# Sequence changes in a minibinder against bleomycin resistance protein

Target, bleomycin resistance protein: MLTAIHPKLPMRDKAATKDFYLDKLGFQPLGSTDYEGYLMIQKDQVQIHFFEFKELNPLENYGQVYIRTDRIEELYHMALDKNLNLPTDGHLHTKPWGQKEFSLLDPDHNLLTFGQNM

Starting minibinder: SDAEQEAKREMAEIVRIYLQELLAEARDLKRKVKSPLAKFALANIIAGIEQLLADIAIAPNANVDDYKLRLSILWQGVKHVKNK

Folding the sequences together gives this model.
Amino acid sequence: MLTAIHPKLPMRDKAATKDFYLDKLGFQPLGSTDYEGYLMIQKDQVQIHFFEFKELNPLENYGQVYIRTDRIEELYHMALDKNLNLPTDGHLHTKPWGQKEFSLLDPDHNLLTFGQNM
Amino acid sequence: SDAEQEAKREMAEIVRIYLQELLAEARDLKRKVKSPLAKFALANIIAGIEQLLADIAIAPNANVDDYKLRLSILWQGVKHVKNK
């Protein structure tokens, strides 16, 4: 039985990543160990790991994750209240195929899409 | 039930139609971008679109919630490249 998978995303600046995910999106650090150049975070059943990559060009970062939720409107309003960065056309709306979605860009241009099946 | 199967077929058709639109957009964008990495990302997305179209053709009402989710992921992938 497979039990979990956790995406790994690049980060240029661990403090900026912490501000975005912990301080603004409400993730928590995972575990008691704080390794240099690495960050593990969790919110509800979602885990994300980050590895340091200072030379990353955000304009060449095509990384993305799709995060499913049952409270998409609440998440969206929180993101707006925190002035988080939305990509072009990243506003909350229901797609014609029934997925209600919005998107955020993190500090390194990783794309986060939050979706709810309607 | 028969009503559930009909609804699944209708949703799969909606997914197929938007996949065809996305495929055309992804192919056009791939011709226009200059970055080799962007071209590579779009080539992978295009392959994913073509695979999903083939899956729908074989089993239009088998995994409709999966089809909707896969379309959303592919859709956002194209837009992520486009917005660079």

All structures, and the effect of each change on binding, were predicted computationally rather than measured.

## S72Y

S72Y, in binder helix 3, was predicted to bind much worse. Ser72 had rested against target Tyr66 and hydrogen-bonded to Trp97 and Glu101. The variant could not be placed reliably, perhaps because a tyrosine ring was too large for this polar site. The starting sequence remained the working design.

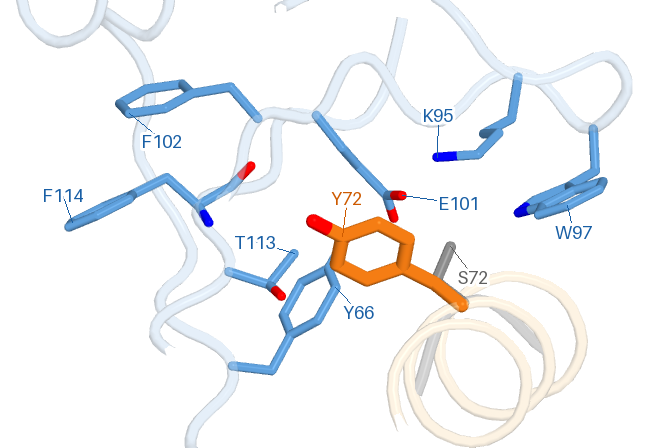
S72Y overlaid on the earlier pose, with the old side chain gray, the new one orange, and target residues including Tyr66, Trp97 and Glu101 blue. Only one of the repeated predictions is pictured each time, with dashes for its possible hydrogen bonds; the description keeps to bonds found in a majority of the models.

## A24G

A24G, in helix 1, was predicted to be neutral and was not kept. Neither alanine nor glycine made a consistent contact with the target.

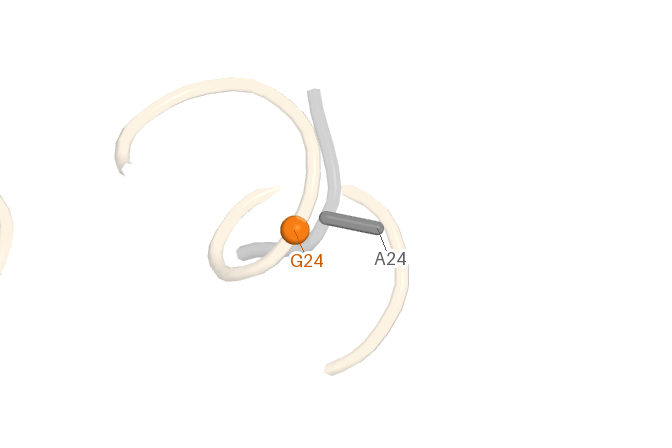
A24G, with no target residue close enough to show.

## A38G

Predicted binding was about the same with A38G, in helix 2. The alanine methyl had packed against target Tyr62, which glycine only grazed. Binder Ser35 gained a hydrogen bond to that tyrosine, possibly compensating. Alanine was retained.

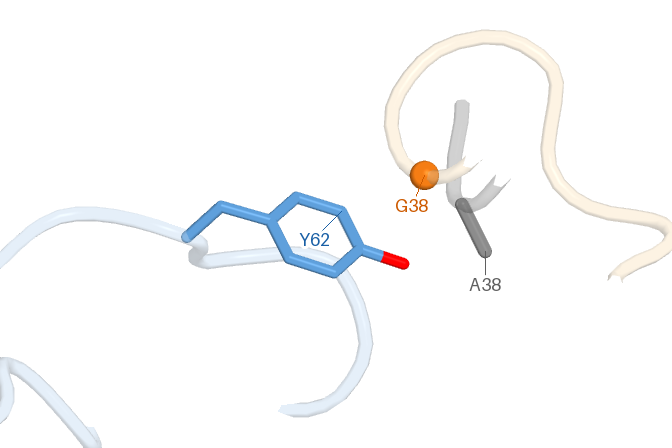
A38G beside target Tyr62.

## L71W and H80L

Together, L71W and H80L in helix 3 gave a much poorer predicted binder and were dropped. Leu71 had touched target Trp97. His80 had hydrogen-bonded to the target backbone at Asn61, Gly63 and His109 while packing against Tyr62 and Leu111. No dependable binding arrangement emerged. Either tryptophan's bulk or leucine's lack of polar side-chain atoms could have been responsible.

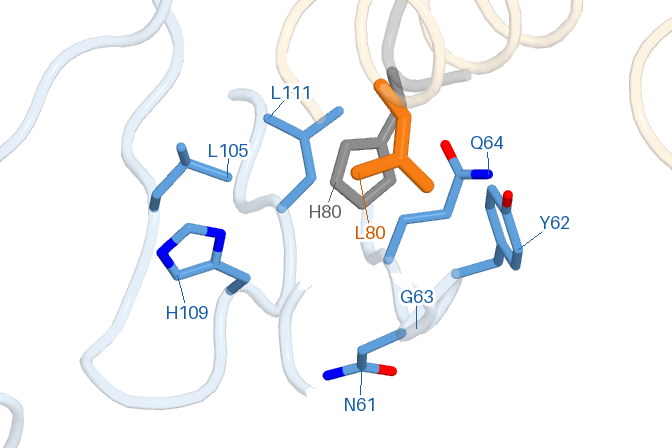
H80L among target Asn61, Tyr62, Gly63, His109 and Leu111.

## A38S and L69F

The variant with A38S in helix 2 and L69F in helix 3 was predicted to bind worse and was set aside. Ala38 had contacted target Tyr62, and Leu69 had lain against target Tyr66 and Arg68. The variant's placement was uncertain, and the effects of added polarity and added bulk could not be separated.

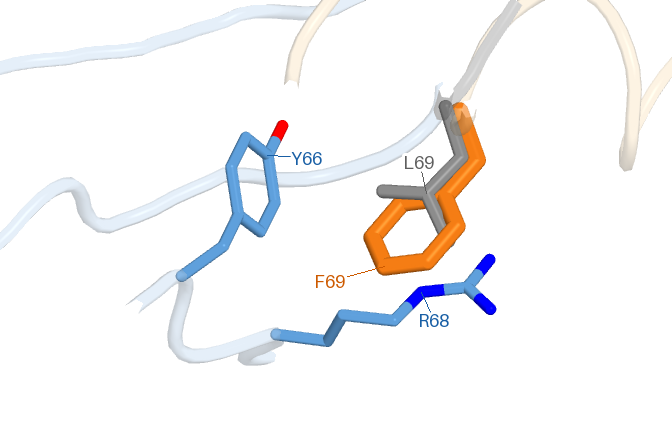
L69F near target Tyr66 and Arg68.

## Q76N

Q76N, in helix 3, was predicted to bind better and entered the working design. Glutamine had packed against target Thr113, whereas asparagine hydrogen-bonded to target Glu101. The backbone of binder Ile73 also gained a hydrogen bond to target Gln64. Shortening the side chain by a methylene apparently brought its amide within better reach of the carboxylate.

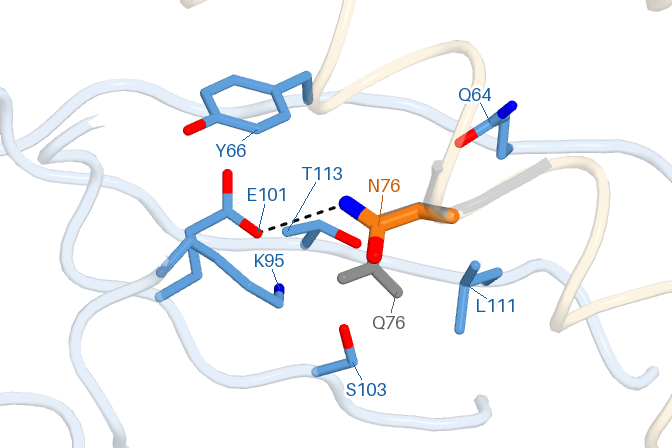
Q76N with target Gln64, Glu101 and Thr113.

## Q20R

Q20R, in helix 1, left predicted binding essentially unchanged and was not adopted. It added positive charge at a position where neither residue steadily engaged the target.

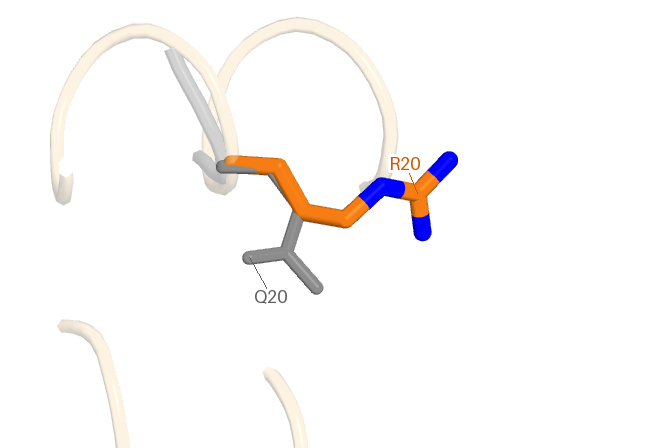
Q20R, with no target residue in range.

## N76T and N83V

Combining N76T and N83V in helix 3 was predicted to be deleterious, so both asparagines stayed. Thr76 touched target Thr113 instead of bonding to Glu101, and Val83 lost asparagine's hydrogen bond to the target Thr88 backbone. Binder His80 traded its bond to the target Asn61 backbone for one to Gln64. Binder Ile73 lost its own bond to Gln64, and binder Ala41 left target Tyr62. Lost polar contacts plausibly mattered, but neither change was isolated.

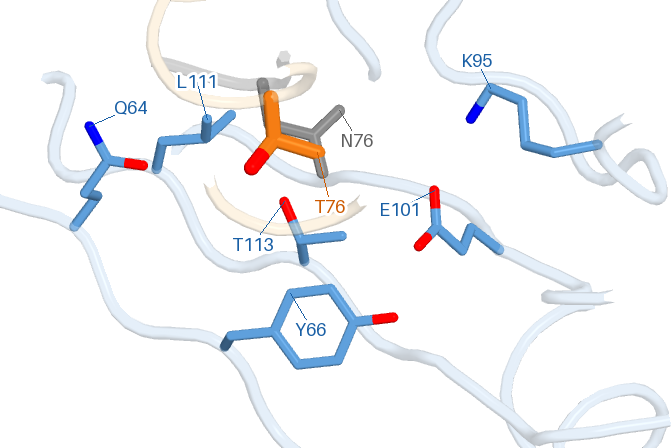
N76T near target Gln64, Glu101 and Thr113.

## H80F

H80F, in helix 3, made a poorer predicted binder and was discarded. Phenylalanine packed against target Tyr62, Gln64 and Leu111 but could not reproduce histidine's hydrogen bonds to the target backbone. Binder Ser35, Ala41 and Ile73 also lost contacts with target Glu60, Tyr62 and Gln64, respectively. The site seemed to need the ring's nitrogens as well as its flat shape.

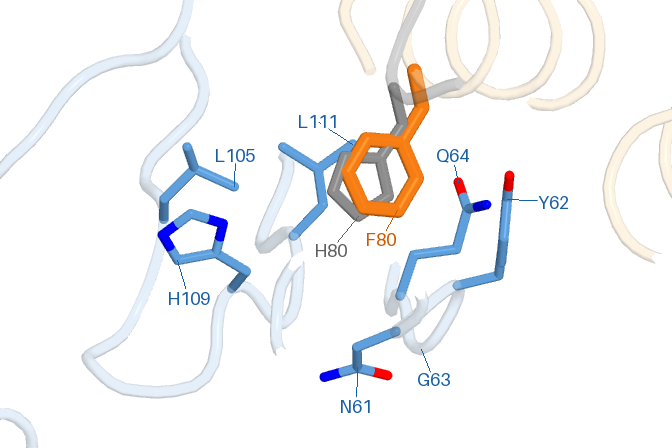
H80F surrounded by target Asn61, Tyr62, Gly63, Gln64 and Leu111.

## E21K and W75Y

The pairing of E21K in helix 1 with W75Y in helix 3 was predicted to be beneficial, and both were carried forward. Position 21 had no lasting target contact before or after. Tyr75 preserved tryptophan's packing against target Trp97 and also reached Lys95, whose long side chain can lie along an aromatic ring. That made W75Y the likelier contributor, although an effect of the charge reversal could not be excluded.

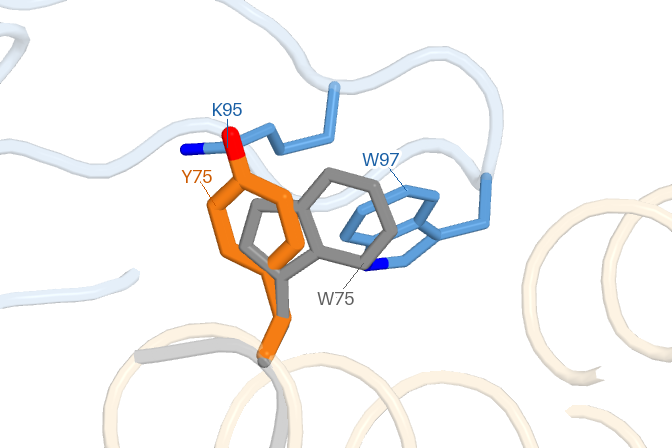
W75Y beside target Lys95 and Trp97.

## L71V

With L71V in helix 3, the design was predicted to bind worse, and leucine stayed. Both residues touched target Trp97, so the contacts alone did not explain the result. The shorter, beta-branched valine may have covered the ring less well or suited the helix less.

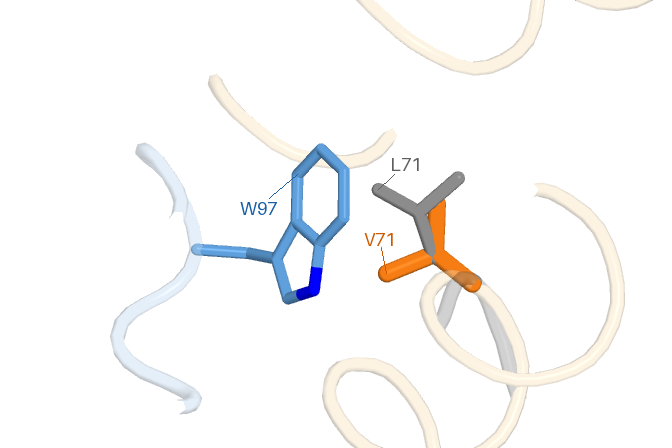
L71V next to target Trp97.

## L71F and K84R

The variant carrying L71F in helix 3 and K84R at the C-terminus was predicted to bind much worse and was rejected. Phe71 still packed against target Trp97. Arg84 kept lysine's hydrogen bonds to target His109 and the Pro58 backbone and added packing against His109, but lost the bond to the Asn61 backbone. Either larger side chain might have fitted less well.

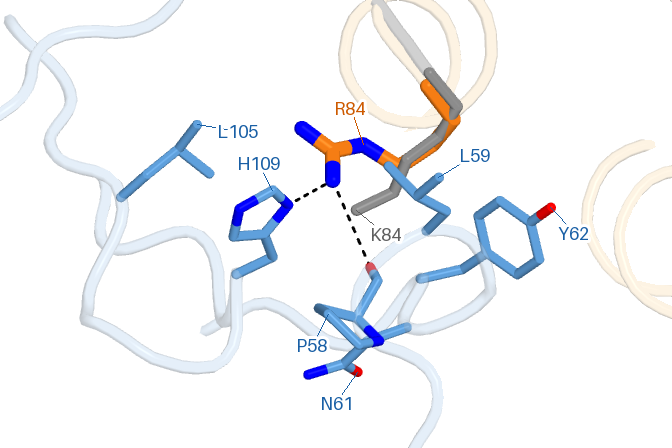
K84R among target Pro58, Leu59, Asn61, Tyr62 and His109.

## A38V

A38V, in helix 2, was predicted to be strongly deleterious and was not kept. Valine still packed against target Tyr62, and its backbone gained a hydrogen bond to that residue, but binder Ser35 lost its bond to target Glu60. Since glycine had been tolerated, limited room beside the tyrosine was a plausible explanation.

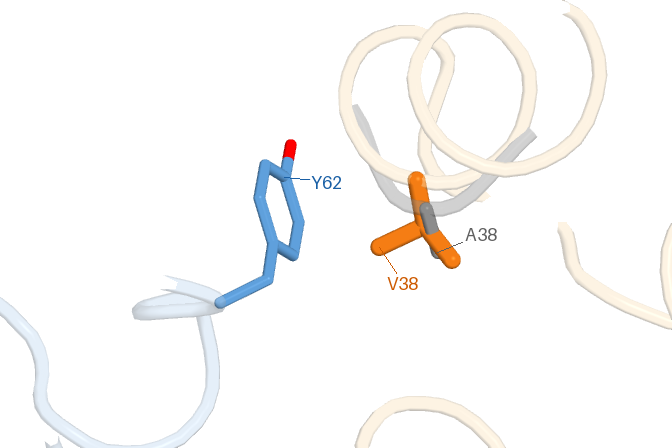
A38V against target Tyr62.

## I14R and V81A

I14R in helix 1 plus V81A in helix 3 produced a much poorer predicted binder, and neither was retained. Arg14 kept isoleucine's contact with target Pro96 and added a hydrogen bond to its backbone, while the smaller Ala81 still touched target Tyr62. Binder Leu37 and Asn76 gained packing, but binder Ser35, Ile73 and Lys84 lost hydrogen bonds to target Glu60, Gln64 and His109, respectively. This suggested a wider shift that either change could have caused.

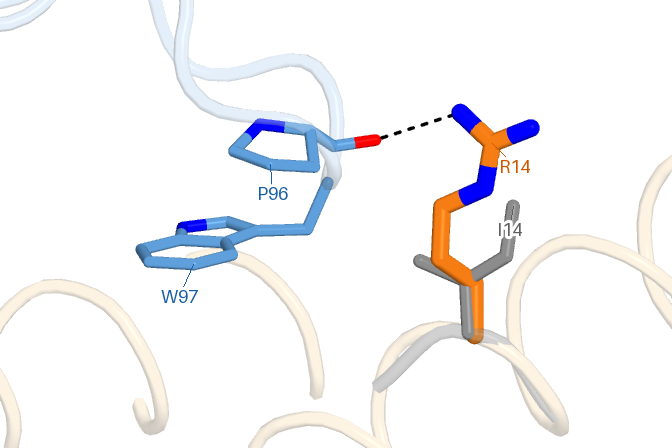
I14R near target Pro96 and Trp97.

## K84L

K84L, at the C-terminus, was predicted to bind much worse and was dropped. Leucine lay against target Leu59, Asn61, Tyr62 and His109, but lysine's hydrogen bonds to His109 and the Pro58 and Asn61 backbone were gone. Nonpolar contact apparently could not replace the amino group.

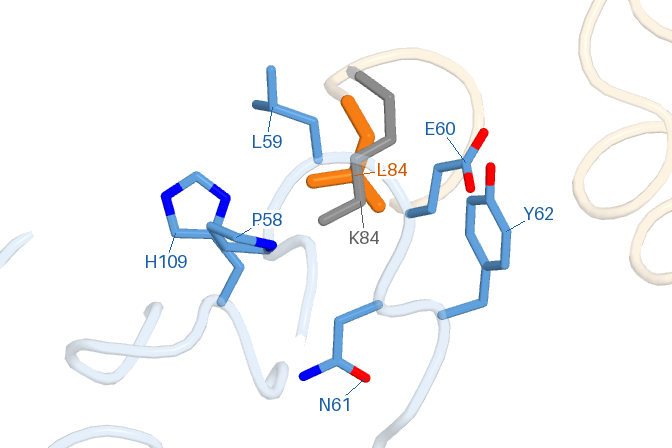
K84L with target Pro58, Leu59, Asn61, Tyr62 and His109.

## K84E

At the same position, K84E was predicted to be deleterious, so lysine remained. Glutamate kept the packing against target Leu59 and Tyr62 and a hydrogen bond to His109, but lost the bonds to the target backbone. Those probably required a donor for the carbonyl oxygens, which a carboxylate lacks.

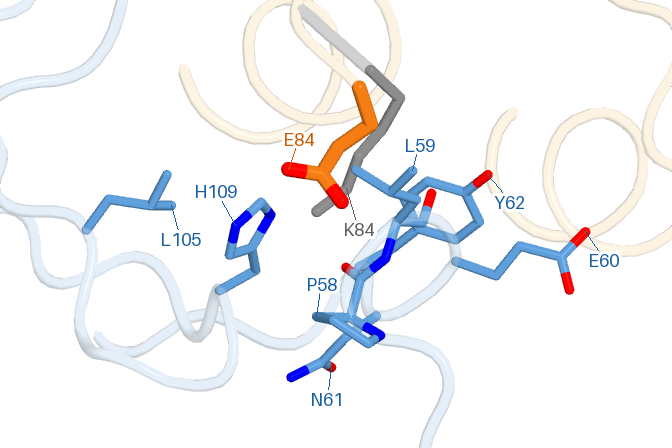
K84E beside target Pro58, Leu59, Asn61, Tyr62 and His109.

## N76M

The helix 3 variant N76M was a poorer predicted binder and was set aside. Methionine touched target Leu111 but gave up the hydrogen bond to Glu101, and the bond from the binder Ile73 backbone to target Gln64 disappeared. As with glutamine and threonine, this was consistent with a preference for a short amide.

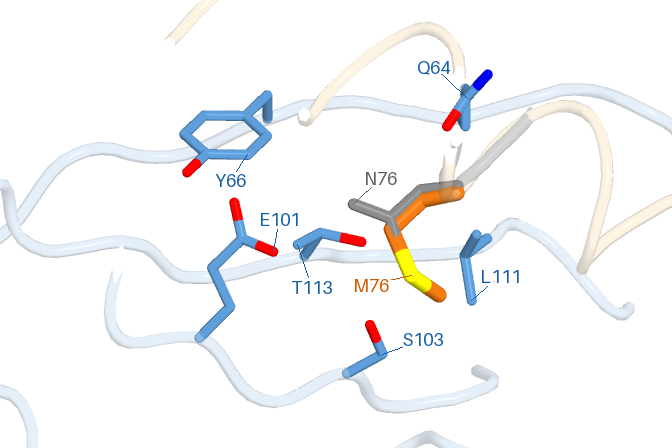
N76M near target Gln64, Glu101 and Leu111.

## F40Q

F40Q, in helix 2, was predicted to bind better and joined the working design. Neither residue made a steady target contact, although binder Leu37 gained packing against target Glu60. The benefit of exchanging a hydrophobic ring for an amide was presumably indirect, and the contacts did not establish its cause.

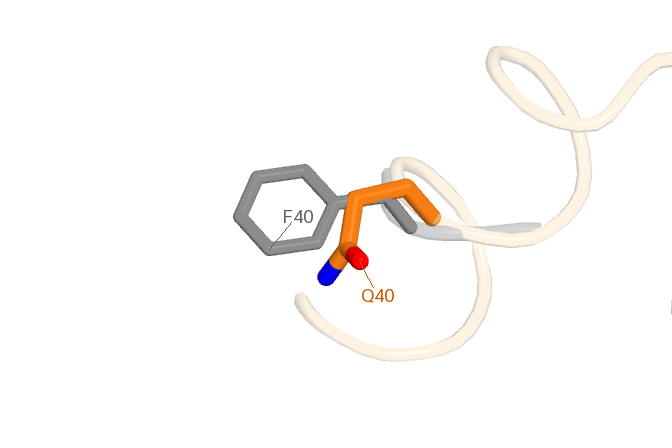
F40Q, with no target residue near enough to draw.

## A62S and N63G

A62S with N63G, in the binder loop before helix 3, was predicted to be neutral and was not adopted. Neither position consistently touched the target before or after.

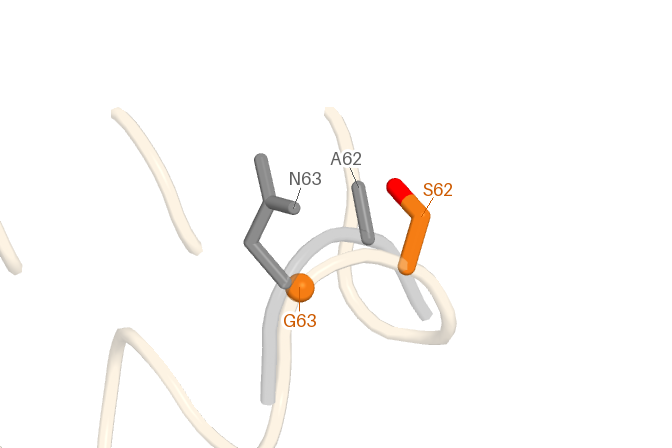
A62S and N63G, with no target residue close by.

## Final design

The best design carried E21K, F40Q, W75Y and Q76N. It was predicted to bind much better than the start, with a confidently modelled interface.

Final sequence: SDAEQEAKREMAEIVRIYLQKLLAEARDLKRKVKSPLAKQALANIIAGIEQLLADIAIAPNANVDDYKLRLSILYNGVKHVKNK

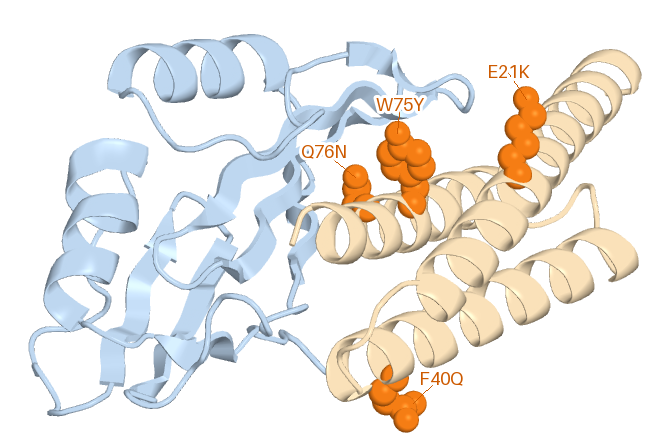
The final complex, with the target pale blue, the binder pale orange, and the side chains changed by E21K, F40Q, W75Y and Q76N as orange spheres.

## What this target wants from a binder

The predictions favored an interface carried mainly by helix 3 and the C-terminus. Around target Trp97, they favored hydrophobic and aromatic side chains: binder Met11, Tyr18, Leu71 and Tyr75, the last also reaching target Lys95. Beside target Glu101, they favored short hydrogen-bonding residues, Ser72 and Asn76. Binder Leu69 and Ile73 covered target Tyr66, while binder Asp65 and Lys68, never varied, bonded to target Asn117.

Near target Tyr62, the preference was for side chains able to hydrogen-bond to the target backbone, His80 and Lys84, with a small residue at binder position 38. Away from direct contact, glutamine was favored over phenylalanine at 40.

The predictions argued against added bulk at binder positions 38 and 72, valine at 71, nonpolar replacements at 76, 80 and 84, and an acidic residue at 84. At 76, 80 and 84, new packing did not appear to make up for lost hydrogen bonds.